Researcher: The target is an ABC transporter substrate-binding protein from an Alphaproteobacteria bacterium. The site is mostly helical, with adjoining strands and loops, and the binder is a nanobody.

Target sequence: MIQRLLLLSAFALFFSLIEGTPRSLAATNDPASIVSDLGSRAIAAMPNGDTAAANQKRFRELFRQYFDVEACARFALGTYWRTATAVQRQEFVELYEDYVIVGYSTALRALGGASFEVLGSQSDGEAVTVSSRVQINGGAAIRVNWRLNPTNHGYKVTDVLVNGISTASTQHSELVSVIQRHNGHVPSLLVAMREKNASNGILR

Starting nanobody: EVQLVESGGGLVQAGGSLRLFCAASGFTSNTLLMAWLRQAPGKRREWVALIILFGIIVYADSVKDRFTISRDNAKNTVSLQMNSLKPEDTAIYFCARADNPYTLLWGQGTQVTVSS

Co-folded model of the target and the binder:
């Protein structure tokens, strides 16, 4: 899908090769630099002939490094987070990671080349929104906005908005609908996610 | 093996409408991505509309506000409503689908011809 970070890979890597020396991006806690760094590293993690297991491991590491994964997972369950046990929450976070990784990998395969450009950032209370643009070859420019919140480990991504549509809200709606179809039973969602991940070839 | 079959193509006058359908046979897995692409004579295949795992829809600039992609999960179909058709929309239209992150399935395509 166009809103996946993999769309960044072909063109931002191109730009990095021109420099010849690394930029000092890792020296700051600046949200715009964090998003730019994520884009560069997502390109380096793109499929290149490595095994499926190696690629999934790299994407999982990037997701854990740049995203507040527990906050994203908690938002995705909404009110059902509180009814889940600690063991269920722990398993859900792992299944949620797999769910996100599958979505990214699938979208990246479909689209071909793209370029990525950070446009700026704006504070909203303690949160920061980083604005960016993805230009796909032969298609429309797509606005991707990144919401970052401060944590004890620096700023982390908590939402990605594609043309104004929150991926966090979309994920929440999809996952909660499964729970609601099963009379509010959170374990039924976990079963469904295990089955979906198995059919998608997720490797740990 | 899953097969994709497109239908609904044909000849139509400029300004007219067509609705394309894409049906899949033999499956039980969830679809992660659905798409419509097209290839005009002498040109490269280009994407037209996408639906991804989270229900997010994206259109190419050339068809935005004229084309609508939708899916019917009960019938396991995806459709493309094409309104206000122009001669430059003339192409073979392909349905594409991914049920896993490694394989993209294609249909054989359906011809759409828009006469002036």
């Amino acid at each position: 899908m166009i809103q996946r970070l993999l769309l960044l890979s072909a063109f931002a890597l191109f730009f990095s090769l021109i420099e010849g020396t690394p930029r000092s991006l890792a020296a700051t806690n600046d949200p715009a630099s964090i998003v730019s760094d994520l884009g560069s590293r997502a390109i380096a993690a793109m499929p290149n002939g490595d095994t499926a297991a190696a690629n999934q491991k790299r994407f999982r590491e990037l997701f854990r490094q740049y995203f507040d994964v527990e906050a994203c997972a908690r938002f995705a369950l909404g009110t059902y987070w509180r009814t889940a046990t600690a063991v269920q929450r722990q398993e859900f976070v792992e299944l949620y990671e797999d769910y996100v990784i599958v979505g990214y990998s699938t979208a990246l395969r479909a689209l071909g080349g793209a370029s990525f450009e950070v446009l700026g950032s704006q504070s909203d209370g303690e949160a920061v929104t980083v604005s960016s643009r993805v230009q796909i070859n032969g298609g429309a420019a797509i606005r991707v906005n990144w919401r970052l919140n401060p944590t004890n480990h620096g700023y982390k991504v908590t939402d990605v908005l594609v043309n104004g549509i929150s991926t966090a809200s979309t994920q929440h709606s999809e996952l909660v609908s499964v729970i609601q179809r099963h009379n509010g039973h959170v374990p039924s969602l976990l079963v469904a996610m295990r089955e979906k991940n198995a059919s998608n070839g997720i490797l740990r | 093996e899953v097969q994709l079959v497109e239908s609904g193509g044909g000849l139509v006058q400029a300004g007219g409408s067509l609705r394309l359908f894409c049906a899949a046979s033999g499956f039980t897995s969830n679809t992660l991505l659905m798409a419509w692409l097209r290839q005009a004579p002498g040109k490269r295949r280009e994407w037209v509309a996408l639906i991804i795992l989270f229900g997010i829809i994206v259109y190419a600039d050339s068809v935005k506000d004229r084309f609508t992609i939708s899916r019917d999960n009960a019938k396991n179909t995806v459709s493309l409503q094409m309104n206000s058709l122009k001669p430059e929309d003339t192409a073979i239209y392909f349905c594409a689908r991914a049920d896993n992150p490694y394989t993209l399935l294609w249909g054989q395509g359906t011809q759409v011809t828009v006469s002036s």

Modeller: All structures and effects on binding here are computed, not measured, and may be mistaken. Numbering is sequential along each chain and follows no antibody scheme. Each design is compared with its parent, the best design up to that point.

Researcher: What comes of Ser29Trp/Ile57Pro? Neither Ser29 in CDR1 nor Ile57 in CDR2 has a consistent partner on the target.

Modeller: Predicted affinity rises sharply, and this design becomes the parent. The nanobody shifts, with Trp29 lying against the target's helical Tyr99, Glu174, Leu175, Val178, Ala192 and Met193, and Pro57 meeting target Ile165. Binder Asn30, Ile52 and Leu53 also gain contacts. Covering more nonpolar surface probably helps, though this design cannot separate the two changes.

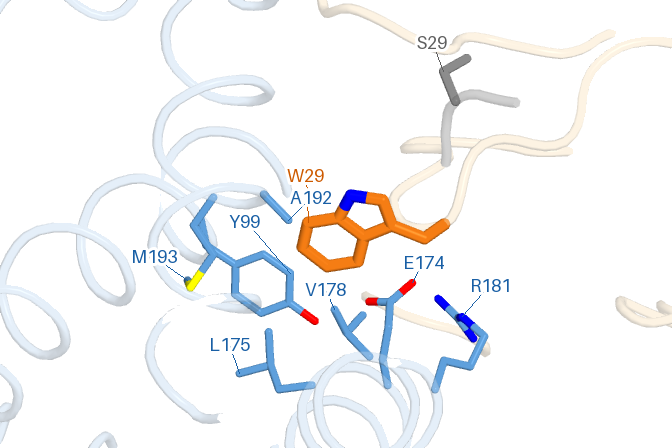
Ser29Trp, with the old binder laid onto the new pose, shows the old side chain in gray, the new in orange and target residues, including Tyr99, Val178 and Met193, in blue. Each close-up shows one of several predicted models, with close polar atoms joined by dashes; the discussion ignores those that don't recur across predictions.

Researcher: Ile52 in CDR2 rests against target Ala107. How does Ile52Leu fare?

Modeller: The modelled interface deteriorates, so Ile52 stays. Leu52 finds no lasting contact, and neighboring Leu53 loses target Ala107 and Thr167 while gaining Gly103. Both side chains are hydrophobic, so the position of the branch probably matters.

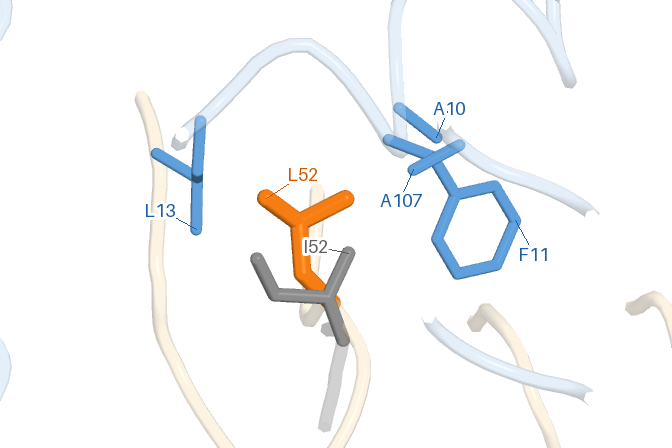
Ile52Leu is shown with target Ala10, Phe11, Leu13 and Ala107.

Researcher: And Pro101Tyr in CDR3, where the proline touches target Val102 and Asn200?

Modeller: That is a large predicted loss. Tyr101 only grazes target Arg109, the binder moves, and its Asn30 and Ile52 lose contacts. The bulky ring may not fit where the compact proline sits.

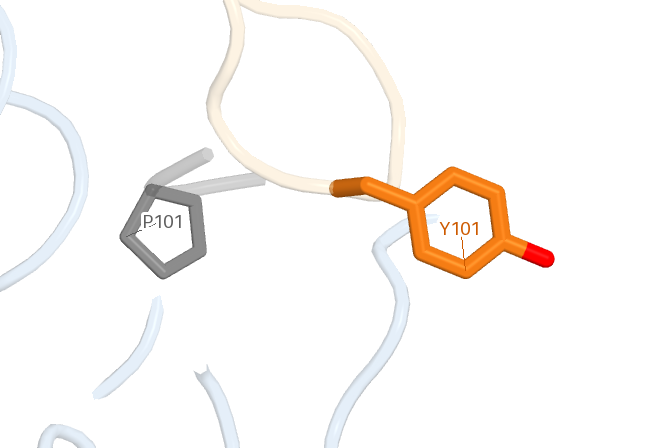
Pro101Tyr is shown with the old binder laid onto the new pose.

Researcher: Tyr102 in CDR3 contacts target Ala52 and hydrogen-bonds to the backbone of Asn200. What does Tyr102Gln do?

Modeller: Predicted affinity is essentially unchanged, and the parent stays. Gln102 just brushes target Ala52 and Arg109, while binder Trp29 loses target Tyr99. The contacts of Tyr102 seem to contribute little.

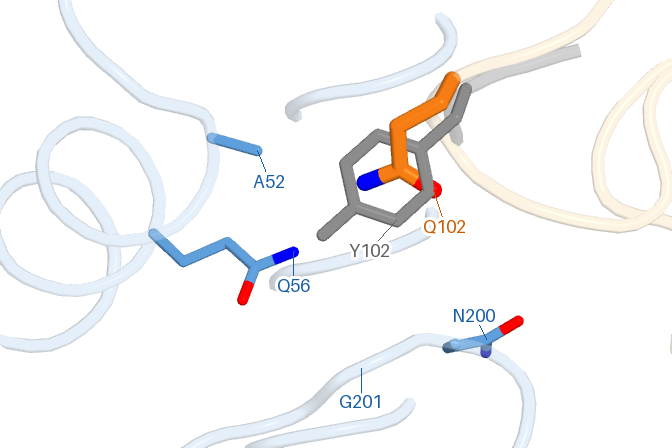
Tyr102Gln is shown with target Ala52, Gln56, Asn200 and Gly201.

Researcher: What about Tyr102Lys, putting a positive charge in place of the same ring?

Modeller: The calculation has no clear preference, so it is not kept. Lys102 holds no regular contact, and Trp29 again loses target Tyr99. A flexible, charged side chain can probably stay in solvent here at little cost.

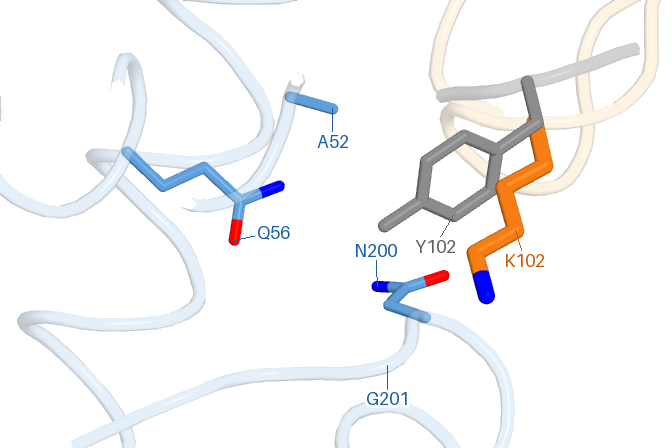
Tyr102Lys is shown with target Ala52, Gln56, Asn200 and Gly201.

Researcher: Asp99Glu/Tyr102Phe removes that tyrosine's hydroxyl and lengthens CDR3's Asp99, whose backbone hydrogen-bonds to target Lys196. What happens?

Modeller: The modelled interface improves, and both changes carry forward. Glu99 keeps the backbone bond, and Phe102 lies against target Ala52, Asn200 and Gly201. The backbones of binder Trp29 and Asn30 gain hydrogen bonds to target Lys196 and Glu174, respectively. Better seating of CDR1 may explain the gain, but neither change can be credited alone.

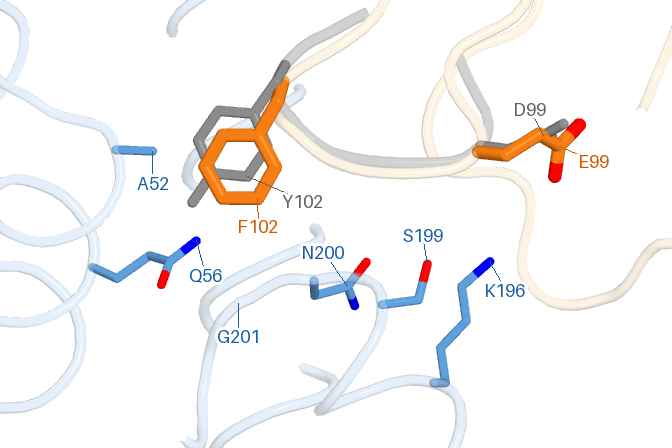
Asp99Glu/Tyr102Phe is shown with target Ala52, Lys196, Asn200 and Gly201.

Researcher: How about Asn30Ser/Pro101Thr? Asn30 in CDR1 touches target Tyr99 and hydrogen-bonds to Glu174 and Lys196, while Pro101 meets target Asn200.

Modeller: The pair is strongly disfavored by the calculation. Thr101 reaches target Val102 and Arg109, but Ser30 makes only faint contact, and binder Trp29 and Glu99 lose their backbone bonds to target Lys196. Either change could be loosening that network.

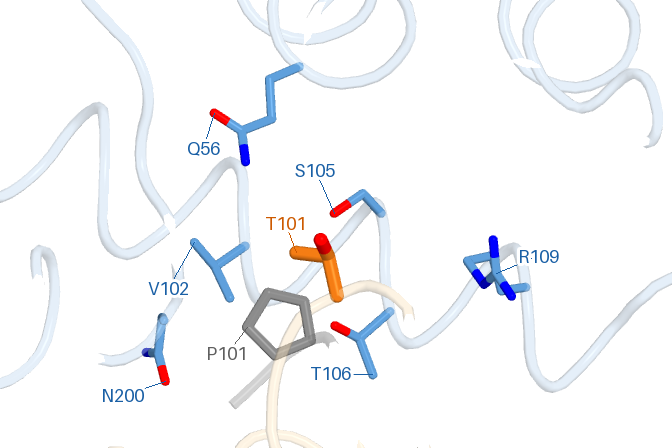
Pro101Thr is shown with target Val102, Thr106, Arg109 and Asn200.

Researcher: Trp29Phe/Pro101Leu replaces the same proline and the tryptophan lying against target Glu174, Val178, Ala192, Met193 and Lys196. What is the result?

Modeller: Predicted affinity falls steeply. Phe29 occupies the same patch and Leu101 makes new contacts, including target Gln56 and Val102. However, binder Phe27 loses target Arg181, and Asn30 loses target Tyr99 and a hydrogen bond to Glu174. The contacts do not readily explain so large a loss or show which change causes it.

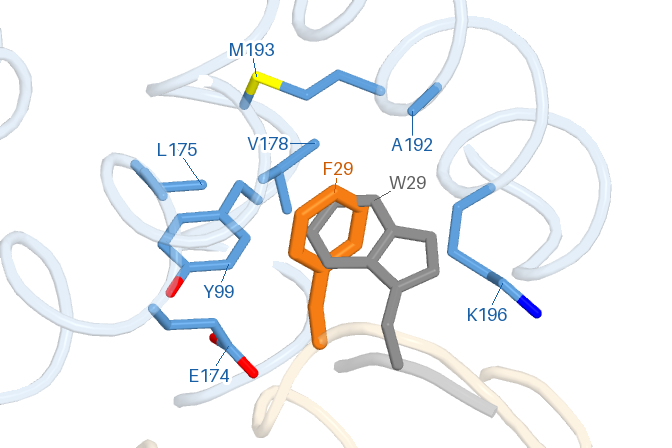
Trp29Phe is shown with target Glu174, Leu175, Val178, Met193 and Lys196.

Researcher: Phe54 in CDR2 sits against target Tyr99, Thr170 and Gln171. What follows from Phe54Ile?

Modeller: It is predicted to weaken binding greatly. The nanobody can no longer be placed reliably, so its new contacts are unknown. A flat aromatic ring may fit this helical surface in a way a branched side chain cannot.

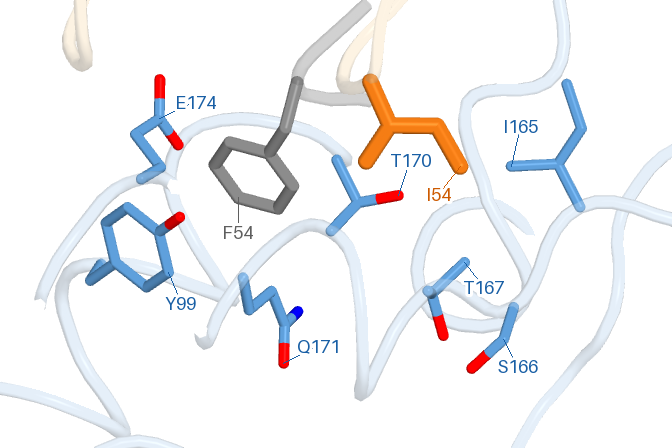
Phe54Ile is shown with target Tyr99, Thr170, Gln171 and Glu174.

Researcher: And Trp29Ser/Asn30Gly? Both old residues contact target Glu174 and Lys196, and the tryptophan also covers the patch around Val178.

Modeller: The modelled interface deteriorates badly. Neither new residue stays in touch with the target, the binder repositions, and its Phe27, Glu99 and Phe102 lose contacts. Removing the large indole is a plausible cause, although the changes come together.

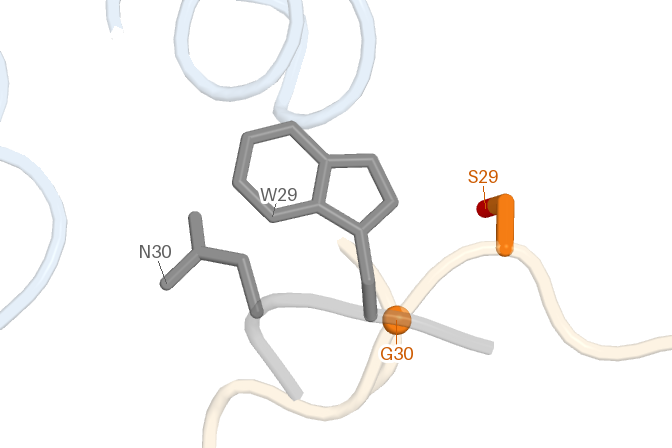
Trp29Ser/Asn30Gly is shown with the old binder laid onto the new pose.

Researcher: Thr31 in CDR1 has no persistent target contact. What does Thr31Gly do?

Modeller: It brings a large predicted loss. Gly31 skims target Glu174, while binder Phe27 loses target Arg181, and Trp29 and Asn30 lose hydrogen bonds across the interface. Threonine may support the loop shape that positions its neighbors.

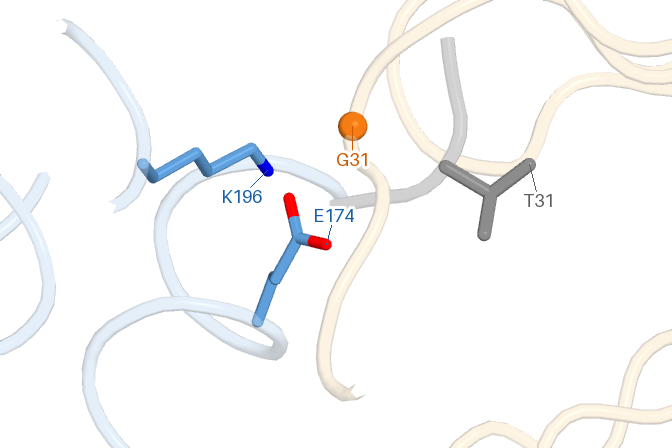
Thr31Gly is shown with target Glu174 and Lys196.

Researcher: Pro57Ile restores the starting residue where proline now meets target Ile165. How does that compare?

Modeller: Predicted affinity falls, so Pro57 stays. Ile57 only brushes target Asn163, and binder Leu33 loses target Ala110 as other contacts rearrange. This suggests proline has value of its own, through its contact or by restraining CDR2.

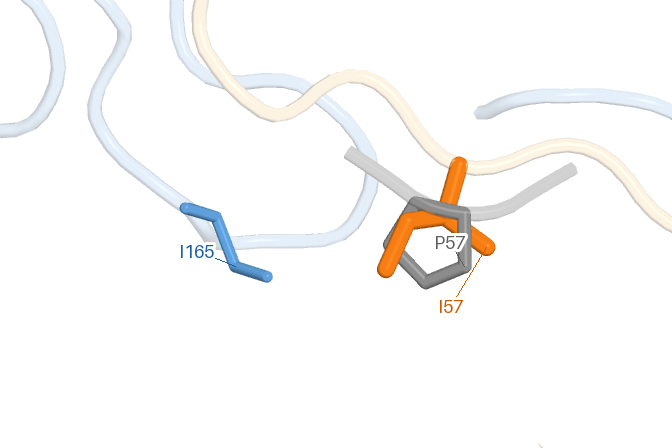
Pro57Ile is shown with target Ile165.

Researcher: Beside it, Ile56 lies against target Val162, Ile165 and Thr167. What about Ile56Tyr?

Modeller: The calculation strongly disfavors it and gives no dependable binding arrangement. Tyrosine's longer ring and polar tip probably suit this largely aliphatic patch poorly.

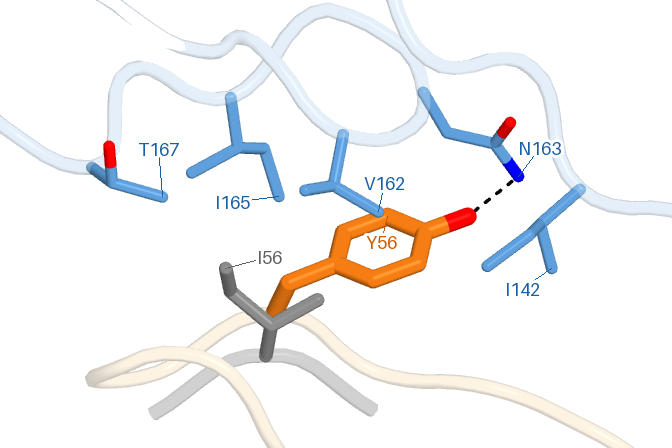
Ile56Tyr is shown with target Ile142, Val162, Ile165 and Thr167.

Researcher: Phe102 touches target Ala52, Asn200 and Gly201. How does Phe102Ile turn out?

Modeller: Predicted binding stays about level, and the parent keeps Phe102. Ile102 has no regular partner on the target, again suggesting that contacts from this position are dispensable.

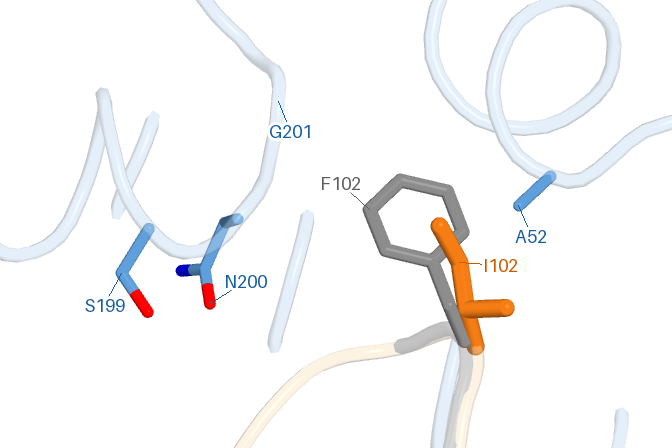
Phe102Ile is shown with target Ala52, Ser199, Asn200 and Gly201.

Researcher: What of Leu50Phe/Phe54Ser in CDR2? Leu50 lightly touches target Leu111, and Phe54 rests on target Tyr99, Thr170 and Gln171.

Modeller: Together they are predicted to weaken binding severely, and no trustworthy placement emerges. Losing the ring at position 54 would fit the Phe54Ile result, though added bulk at position 50 could also contribute.

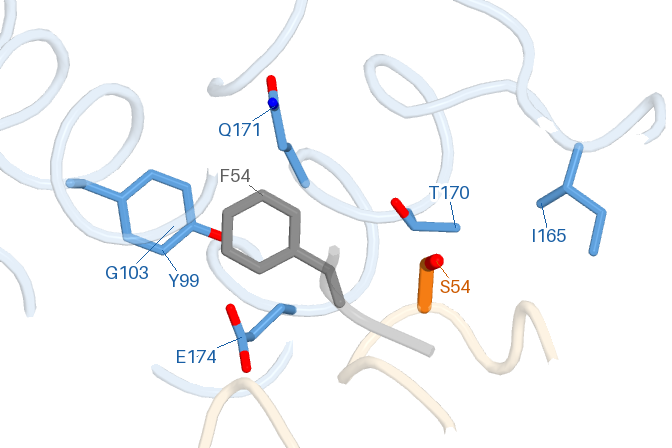
Phe54Ser is shown with target Tyr99, Thr170 and Gln171, the variant laid onto the earlier design's pose.

Researcher: What does Asn30Gly do alone? The asparagine contacts target Tyr99, Glu174 and Lys196, with its side chain hydrogen-bonding to Glu174.

Modeller: It gives a predicted gain and becomes the parent. Gly30 keeps a backbone bond to target Glu174, Trp29 regains target Tyr99, and the backbone of Leu53 bonds to target Thr170, although Phe54 and Phe102 shed some contacts. Glycine may allow a backbone shape that seats the tryptophan better. This also points to Trp29Ser as the damaging part of Trp29Ser/Asn30Gly.

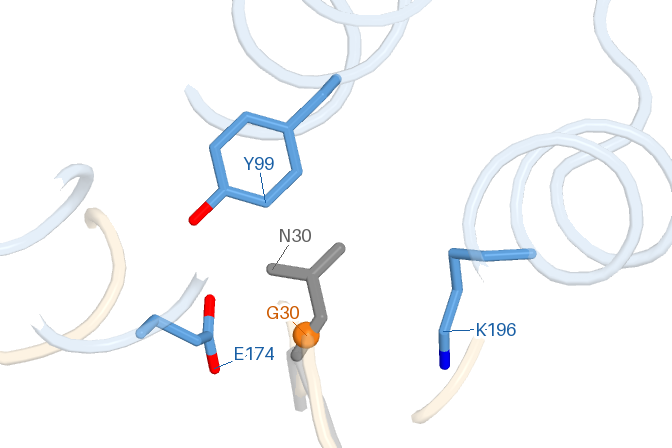
Asn30Gly is shown with target Tyr99, Glu174 and Lys196.

Researcher: Pro57 still rests against target Ile165. What happens with Pro57Asp?

Modeller: Predicted affinity falls a long way, and the parent stays. Asp57 scarcely reaches target Asn163, and binder Leu33 loses target Ala110. As with isoleucine, proline's contact and restraint are gone, and a charge beside a hydrophobic residue probably adds a penalty.

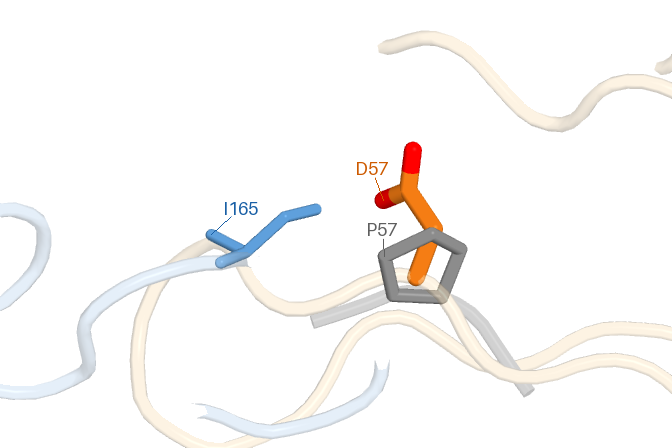
Pro57Asp is shown with target Ile165.

Researcher: Which design is best overall?

Modeller: The one carrying Ser29Trp/Asn30Gly/Ile57Pro/Asp99Glu/Tyr102Phe. The calculation strongly favors it over the start and models its interface with confidence.

Final nanobody: EVQLVESGGGLVQAGGSLRLFCAASGFTWGTLLMAWLRQAPGKRREWVALIILFGIPVYADSVKDRFTISRDNAKNTVSLQMNSLKPEDTAIYFCARAENPFTLLWGQGTQVTVSS

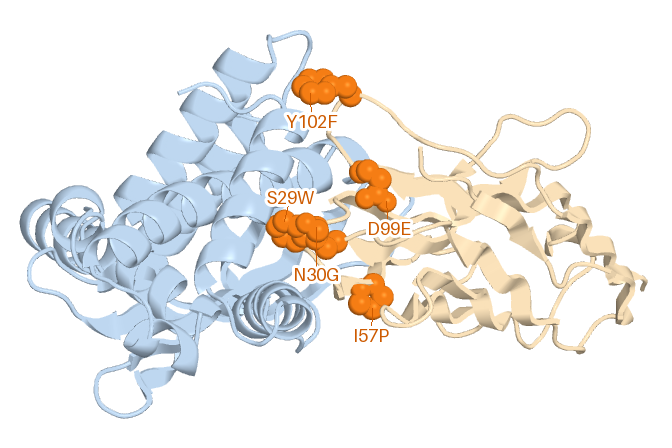
The final complex shows the target in pale blue, the binder in pale orange and side chains that differ from the start as orange spheres.

Researcher: So what does this target want from a binder?

Modeller: The predictions favor closely fitted hydrophobic contacts from CDR1 and CDR2. In CDR1, that means tryptophan at 29 against the target's helical patch of Leu175, Val178, Ala192 and Met193. Beside it they favor glycine at 30, whose backbone bonds to target Glu174, and threonine at 31, probably for loop support.

In CDR2, they favor isoleucine at 52 against target Ala107, an aromatic ring at 54 against target Tyr99, and compact, nonpolar Ile56 and Pro57 around target Ile165. In CDR3, Pro101 is worth keeping, although only its tyrosine replacement appears alone. Glu99 and Phe102 are favored as a pair, but position 102 tolerates quite different side chains.

The predictions argue against shrinking binder position 29 to serine, putting glycine at 31 or leucine at 52, removing the ring at 54, placing tyrosine at 56 or 101, and replacing Pro57, especially with aspartate.